Designing a minibinder against a bacterial DUF6129 protein

How does a small helical protein grip a surface where acidic loops lie beside hydrophobic side chains? Charged groups need partners to replace the water they give up, while nonpolar groups need a matching shape. That is the problem posed by this site on a bacterial DUF6129 domain-containing protein. Every structure and outcome here is a model's prediction, and none comes from an experiment.

The target sequence: MITPELLATVAAAARQDPSAAALRQGFGTLHFTECSEDDISPRYRPALDIDTHLLYLISGASGHCLELTNDPAIATGILIAAKADDE

The starting binder: DRLLREAARWYIERLRRARSPAEMLRVGAELHRRYPRRLRRLRRRNAGNPEIFRRYLFLQDLIQAVAIYDEENFTPRNFEELKARVERAARRQ

Here is the predicted structure of the unmutated complex.
């Protein structure tokens, strides 16, 4: 479960340092990973846009595959996608 | 169109050879270097062609499935499940 309040707090931290490593230190109960927006299937939309990056929700239990989700009620983490330059 | 098939073949074969999570992540990084702008341009040029778009989605879904992991999150169990997915993808190709 990632509430709008929690998402906004993560976004504020990501604006200062968007690295997954830094965010894990500040939000130890959430999963973080990072990639380029080029890696994301067009089936998914970002939950938040912080200018240089897009934040996507991820779901998954420990020991099972992680997946992107549009549903914050089942979200367990956030994927930080760097925006592509060649647009 | 031809580039999509080449990229998918290359990626699937390299993922099939990966023997560890670290190797699989390295394949993903290499793909990102080789094809990132070409794949995006192909998507834009061929968005209206359902057959080409389906081939693009096939590849893009596989790229995303690997990219969601990093060294911290990619467990042996996740690796085995993803390897099985890659084998299924190879058969659909």
């Amino acid at each position: 479960m990632i509430t709008p309040e929690l998402l906004a707090t993560v976004a504020a931290a990501a604006r200062q340092d968007p690295s997954a490593a830094a965010l894990r230190q500040g939000f130890g109960t959430l999963h973080f990973t990072e990639c380029s927006e080029d890696d994301i299937s067009p089936r998914y939309r970002p939950a938040l846009d912080i200018d240089t990056h897009l934040l996507y929700l991820i779901s998954g239990a420990s020991g099972h595959c992680l997946e992107l989700t549009n549903d914050p009620a089942i979200a367990t983490g956030i994927l930080i996608a760097a925006k592509a330059d060649d647009e | 169109d031809r580039l999509l098939r080449e990229a998918a073949r290359w990626y699937i074969e390299r993922l099939r050879r990966a023997r560890s999570p670290a190797e699989m992540l390295r394949v993903g990084a290499e793909l990102h270097r080789r094809y990132p702008r070409r794949l995006r341009r192909l998507r834009r040029r061929n968005a209206g062609n359902p057959e080409i778009f389906r081939r693009y989605l096939f590849l893009q879904d596989l790229i995303q499935a690997v990219a969601i992991y990093d060294e911290e999150n990619f467990t042996p169990r996740n690796f085995e499940e993803l390897k099985a997915r890659v084998e299924r993808a190879a058969r659909r190709q």

Each variant changes the template, meaning the best binder so far.

1. What happens with P to G at position 36 and I to V at position 63? The modelled interface improves, and this variant becomes the template. Position 36, in helix 2, has no steady target contact either way, while position 63, in helix 3, still rests against target D39. Binder H32 now meets target D38 and binder R44 forms a salt bridge with target D86, though binder Q60 loses a hydrogen bond. The helices may settle differently, but neither change can be credited alone.

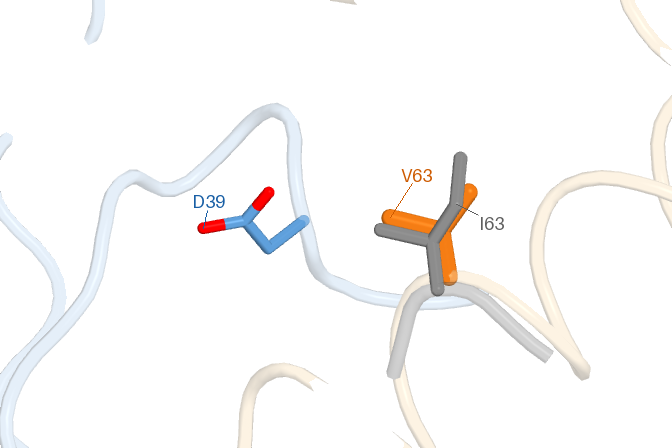
I to V at position 63 beside target D39, with the old side chain gray, the new one orange and the target blue. These views use one predicted model apiece and draw its polar contacts as dashes; only those that persist from model to model count as bonds in the text.

2. How does D to Y at position 61 fare? The modelled interface deteriorates, so the template stays. The aspartate on helix 3 hydrogen-bonds to target S41 and pairs with the charge of target R43. Tyrosine finds no lasting contact, which suggests that this spot suits a short, negative side chain.

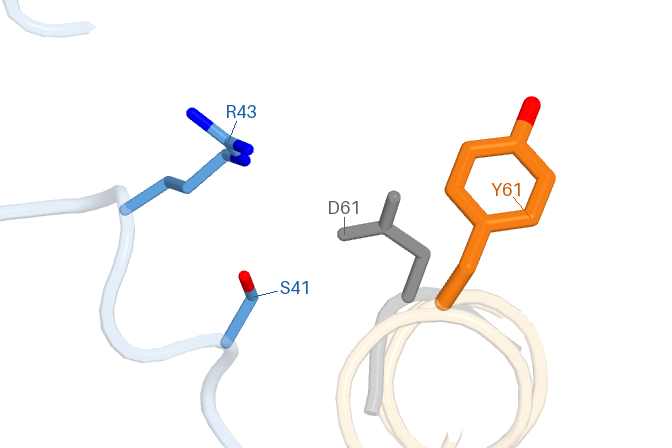
D to Y at position 61, with target S41 and R43.

3. What about I to T at position 68? The modelled interface is about the same, and isoleucine is kept. From helix 3 it nestles among target I58, L66, E67, L68 and L79, while its backbone hydrogen-bonds to target T33. Threonine only grazes the leucines. It branches at the beta carbon as isoleucine does, which may explain why the thinner contact is tolerated.

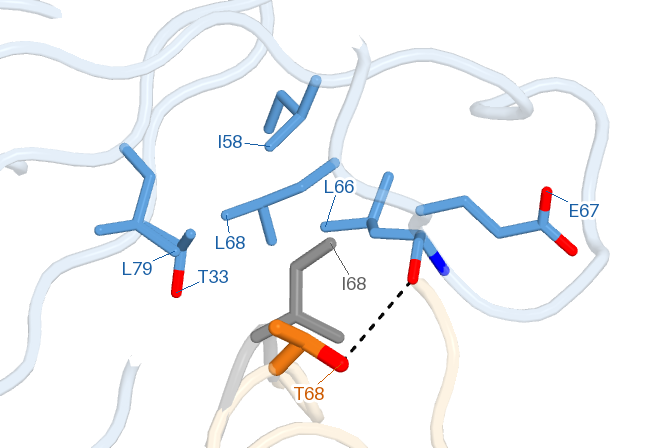
I to T at position 68, with target T33, I58, L66, E67, L68 and L79.

4. What does H to Y at position 32 do? It makes the modelled interface deteriorate and is dropped. The histidine on helix 2 lies against target D38 and D39 and hydrogen-bonds to the latter, whereas tyrosine touches only D38. The longer side chain probably cannot place its donor where that carboxylate can use it.

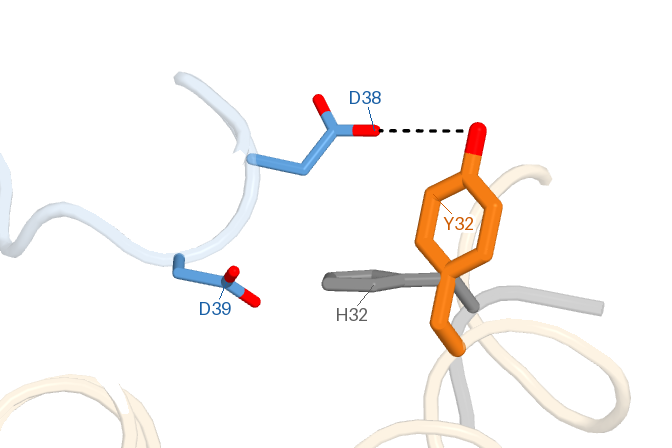
H to Y at position 32, with target D38 and D39.

5. And A to E at position 29? The modelled interface holds level, leaving the template as it is. Neither residue at this helix 2 position engages the target steadily, so the added charge apparently has little to act on.

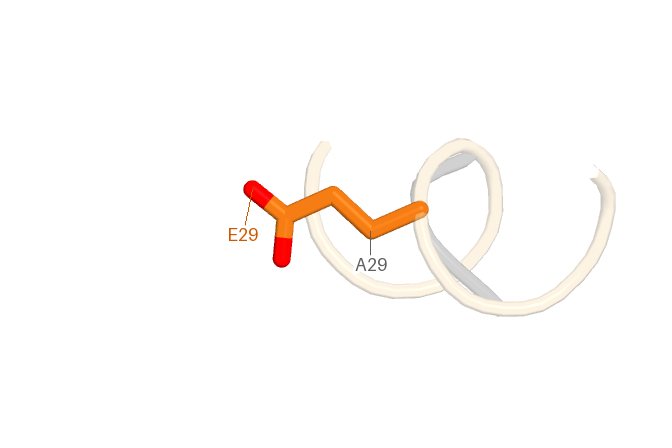
A to E at position 29, with no target residue near enough to draw.

6. What follows from D to Y at position 61 together with Y to L at position 69? The modelled interface deteriorates sharply, and both are discarded. In the template, binder D61 engages target S41 and R43, while binder Y69, in a loop, leans on target C65 and L66 and hydrogen-bonds to the L66 backbone. The variant cannot be placed reliably, so its contacts are unknown. Since the change at 61 costs less alone, the change at 69 probably adds to the damage.

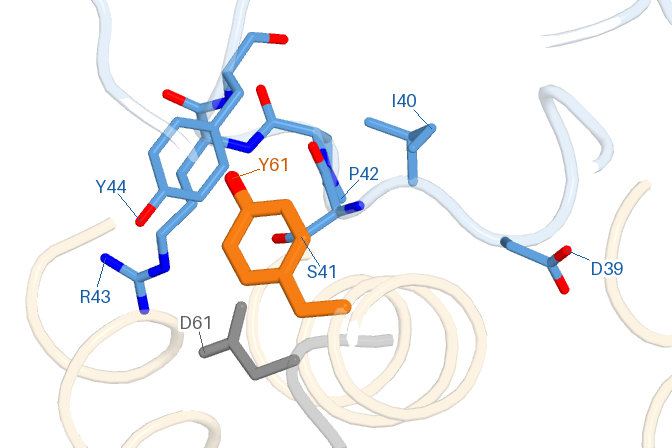
D to Y at position 61, with the variant overlaid on the earlier design's pose beside target D39 through Y44.

7. How does the site respond to I to Y at position 68? Here the modelled interface deteriorates, and isoleucine remains. Of its hydrophobic partners, tyrosine retains only target L79, and the backbone hydrogen bond to target T33 disappears. The long, flat side chain seems a poor match for this patch.

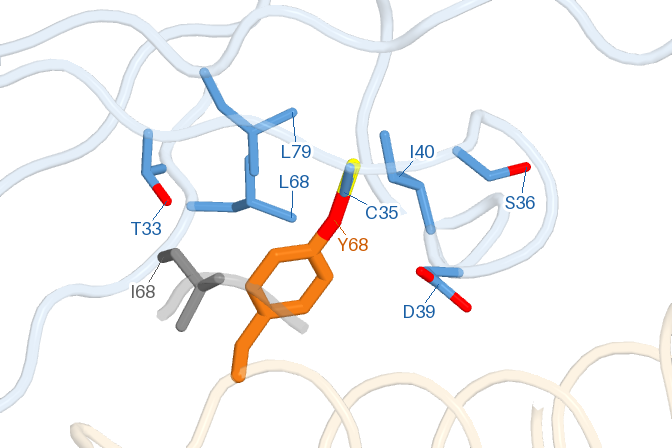
I to Y at position 68, with target residues including T33, I40, L68 and L79.

8. What comes of L to Q at position 31? The modelled interface improves, and glutamine joins the template. Neither side chain at this helix 2 position holds a steady target contact. Elsewhere, binder N78 comes against target C65, and binder N73 loses its hydrogen bond to the backbone of target F32. These shifts do not clearly explain the gain.

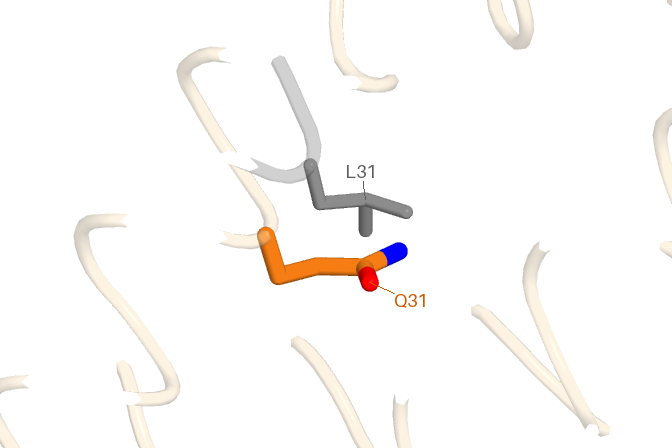
L to Q at position 31, with no target residue within drawing distance.

9. Where does Q to K at position 60 lead? To an improved modelled interface, so lysine is carried forward. Like glutamine, it reaches from helix 3 to hydrogen-bond with the backbone of target D38 and lies along target S41 and P42. Binder N73 also gains a hydrogen bond to target T33. A positive charge plausibly complements the acidic loop, although no new salt bridge appears.

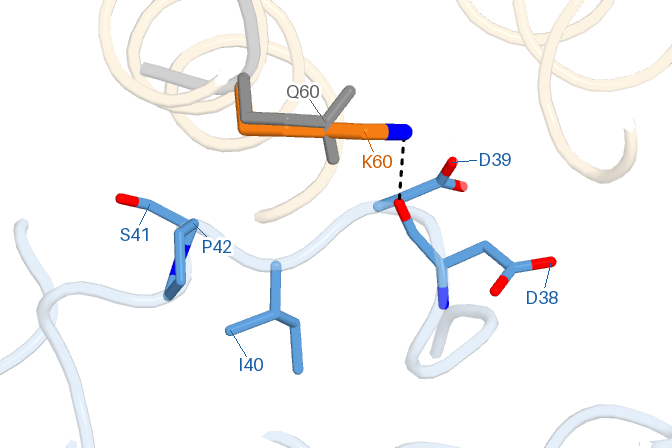
Q to K at position 60, with target D38 through P42.

10. What if a charge is reversed, with R to E at position 77? Little changes in the modelled interface, and the template stands. The arginine on helix 4 touches target G63, while glutamate has no regular partner. That contact appears to contribute little.

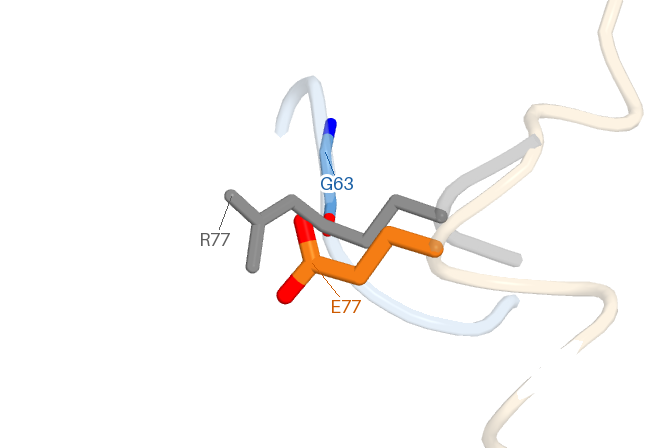
R to E at position 77, with target G63.

11. How do D to Q at position 70 and E to D at position 81 fare together? They leave the modelled interface roughly unchanged and are not adopted. Loop position 70 trades a salt bridge with target R24 for contact with target T33, and position 81 stays against target C65. The bridge may be dispensable, or other shifts may offset its loss.

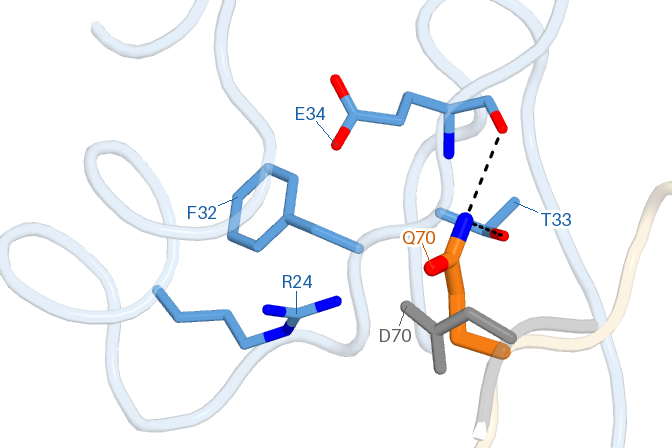
D to Q at position 70, with target R24, F32, T33 and E34.

12. What about L to Y at position 57 with Y to L at position 69? The modelled interface deteriorates greatly, and neither is kept. Position 57 still meets target P42 and R43. Leucine at 69 still touches target C65 and L66 but, lacking a hydroxyl, makes no hydrogen bond to the L66 backbone. Binder D70 also ends up near the like charge of target E34. The missing bond is a plausible cause, though extra bulk at 57 could contribute.

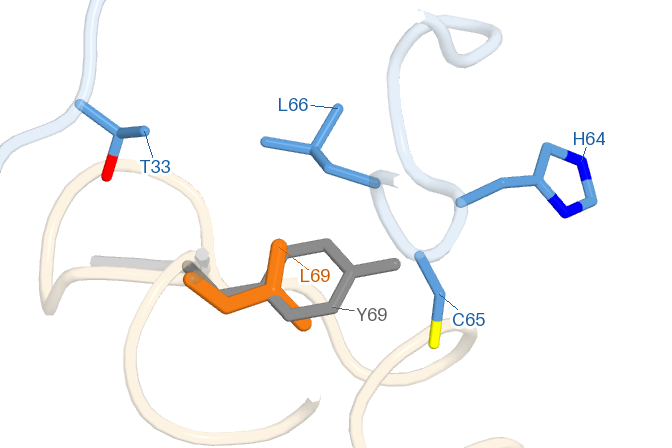
Y to L at position 69, with target T33, H64, C65 and L66.

13. What results from Y to D at position 69 and E to R at position 81? A large deterioration of the modelled interface, so the template is retained. Arginine at 81 keeps the contact with target C65, but aspartate at 69 loses tyrosine's hold on target C65 and L66. Next door, binder I68 loses its bond to target T33 and binder D70 its bridge to target R24. This suggests that the tyrosine steadies the whole stretch, although its effect is not isolated.

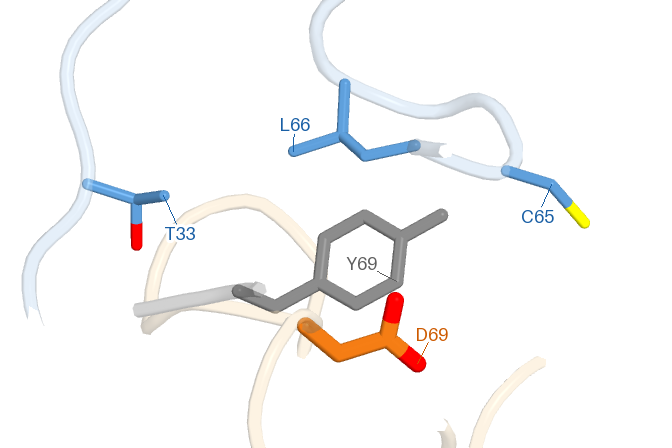
Y to D at position 69, with target T33, C65 and L66.

14. What does I to S at position 68 bring? The modelled interface deteriorates, and serine is set aside. Where isoleucine spans the hydrophobic patch, serine just brushes target L66. Threonine is also polar yet is tolerated in an earlier template, so the lost branch and bulk probably matter more than the hydroxyl.

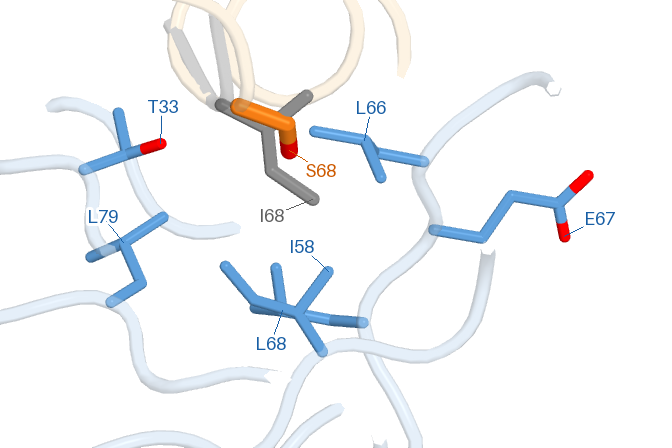
I to S at position 68, with target T33, I58, L66, E67, L68 and L79.

15. And Q to G at position 64 with I to A at position 68? With this pair the modelled interface deteriorates, so the template keeps both residues. Binder Q64 lies against target I40, S41, Y44 and L68 and hydrogen-bonds to the target backbone at D39 and S41, whereas glycine scarcely reaches D39. Alanine keeps target L66 and E67 but loses I58, L68 and L79. Either loss could be responsible, and glycine may also loosen helix 3.

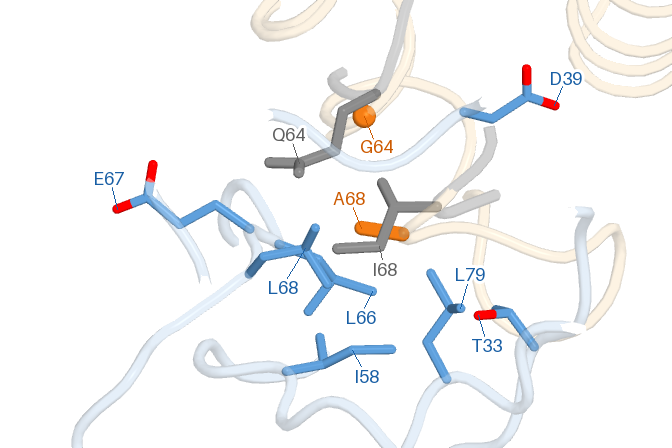
Q to G at position 64 and I to A at position 68, with target residues including D39, I58, L66, L68 and L79.

16. How does I to V at position 68 compare? The modelled interface stays about level, and the template is unchanged. Valine touches target L66 and L68 while giving up isoleucine's other contacts. Taken with threonine, it suggests that a compact, beta-branched shape matters more than covering the entire patch.

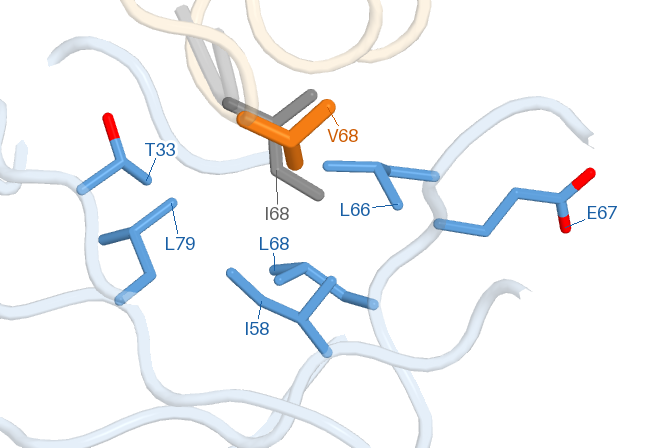
I to V at position 68, with target T33, I58, L66, E67, L68 and L79.

The best design combines L to Q at position 31, P to G at position 36, Q to K at position 60 and I to V at position 63. Its modelled interface is greatly improved over the start and is predicted with confidence.

Its sequence: DRLLREAARWYIERLRRARSPAEMLRVGAEQHRRYGRRLRRLRRRNAGNPEIFRRYLFLKDLVQAVAIYDEENFTPRNFEELKARVERAARRQ

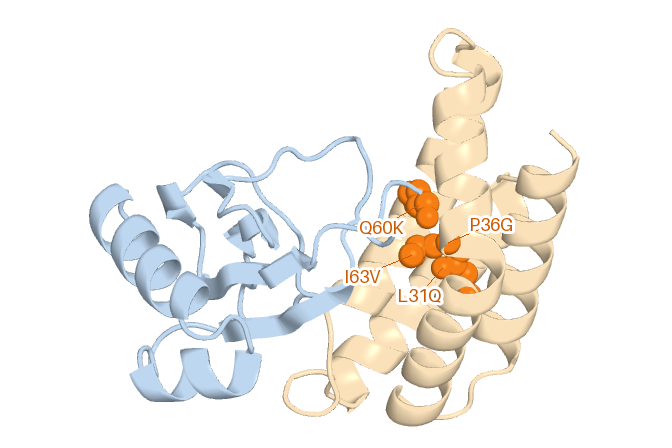
The whole final complex, with the target pale blue, the binder pale orange and the side chains that differ from the start as orange spheres.

So what does this target want? Along its loop from D38 to Y44, the predictions favor well-placed polar groups on the binder: histidine at 32, lysine at 60, aspartate at 61 and probably glutamine at 64. Binder R40 and R44 supply salt bridges, and binder F53, Y56 and L57 surround target P42, though none is tested alone. Glutamine at 31 and the pairing of glycine at 36 with valine at 63 are favored for less evident reasons.

At the hydrophobic patch, the predictions favor a beta-branched residue at binder position 68 and, judging from paired changes, a tyrosine at 69 that offers both a ring and a hydrogen bond. They argue against tyrosine at 32, 61 or 68, against serine at 68, against shrinking 64 and 68 together, and against every tested pair that removes the tyrosine at 69.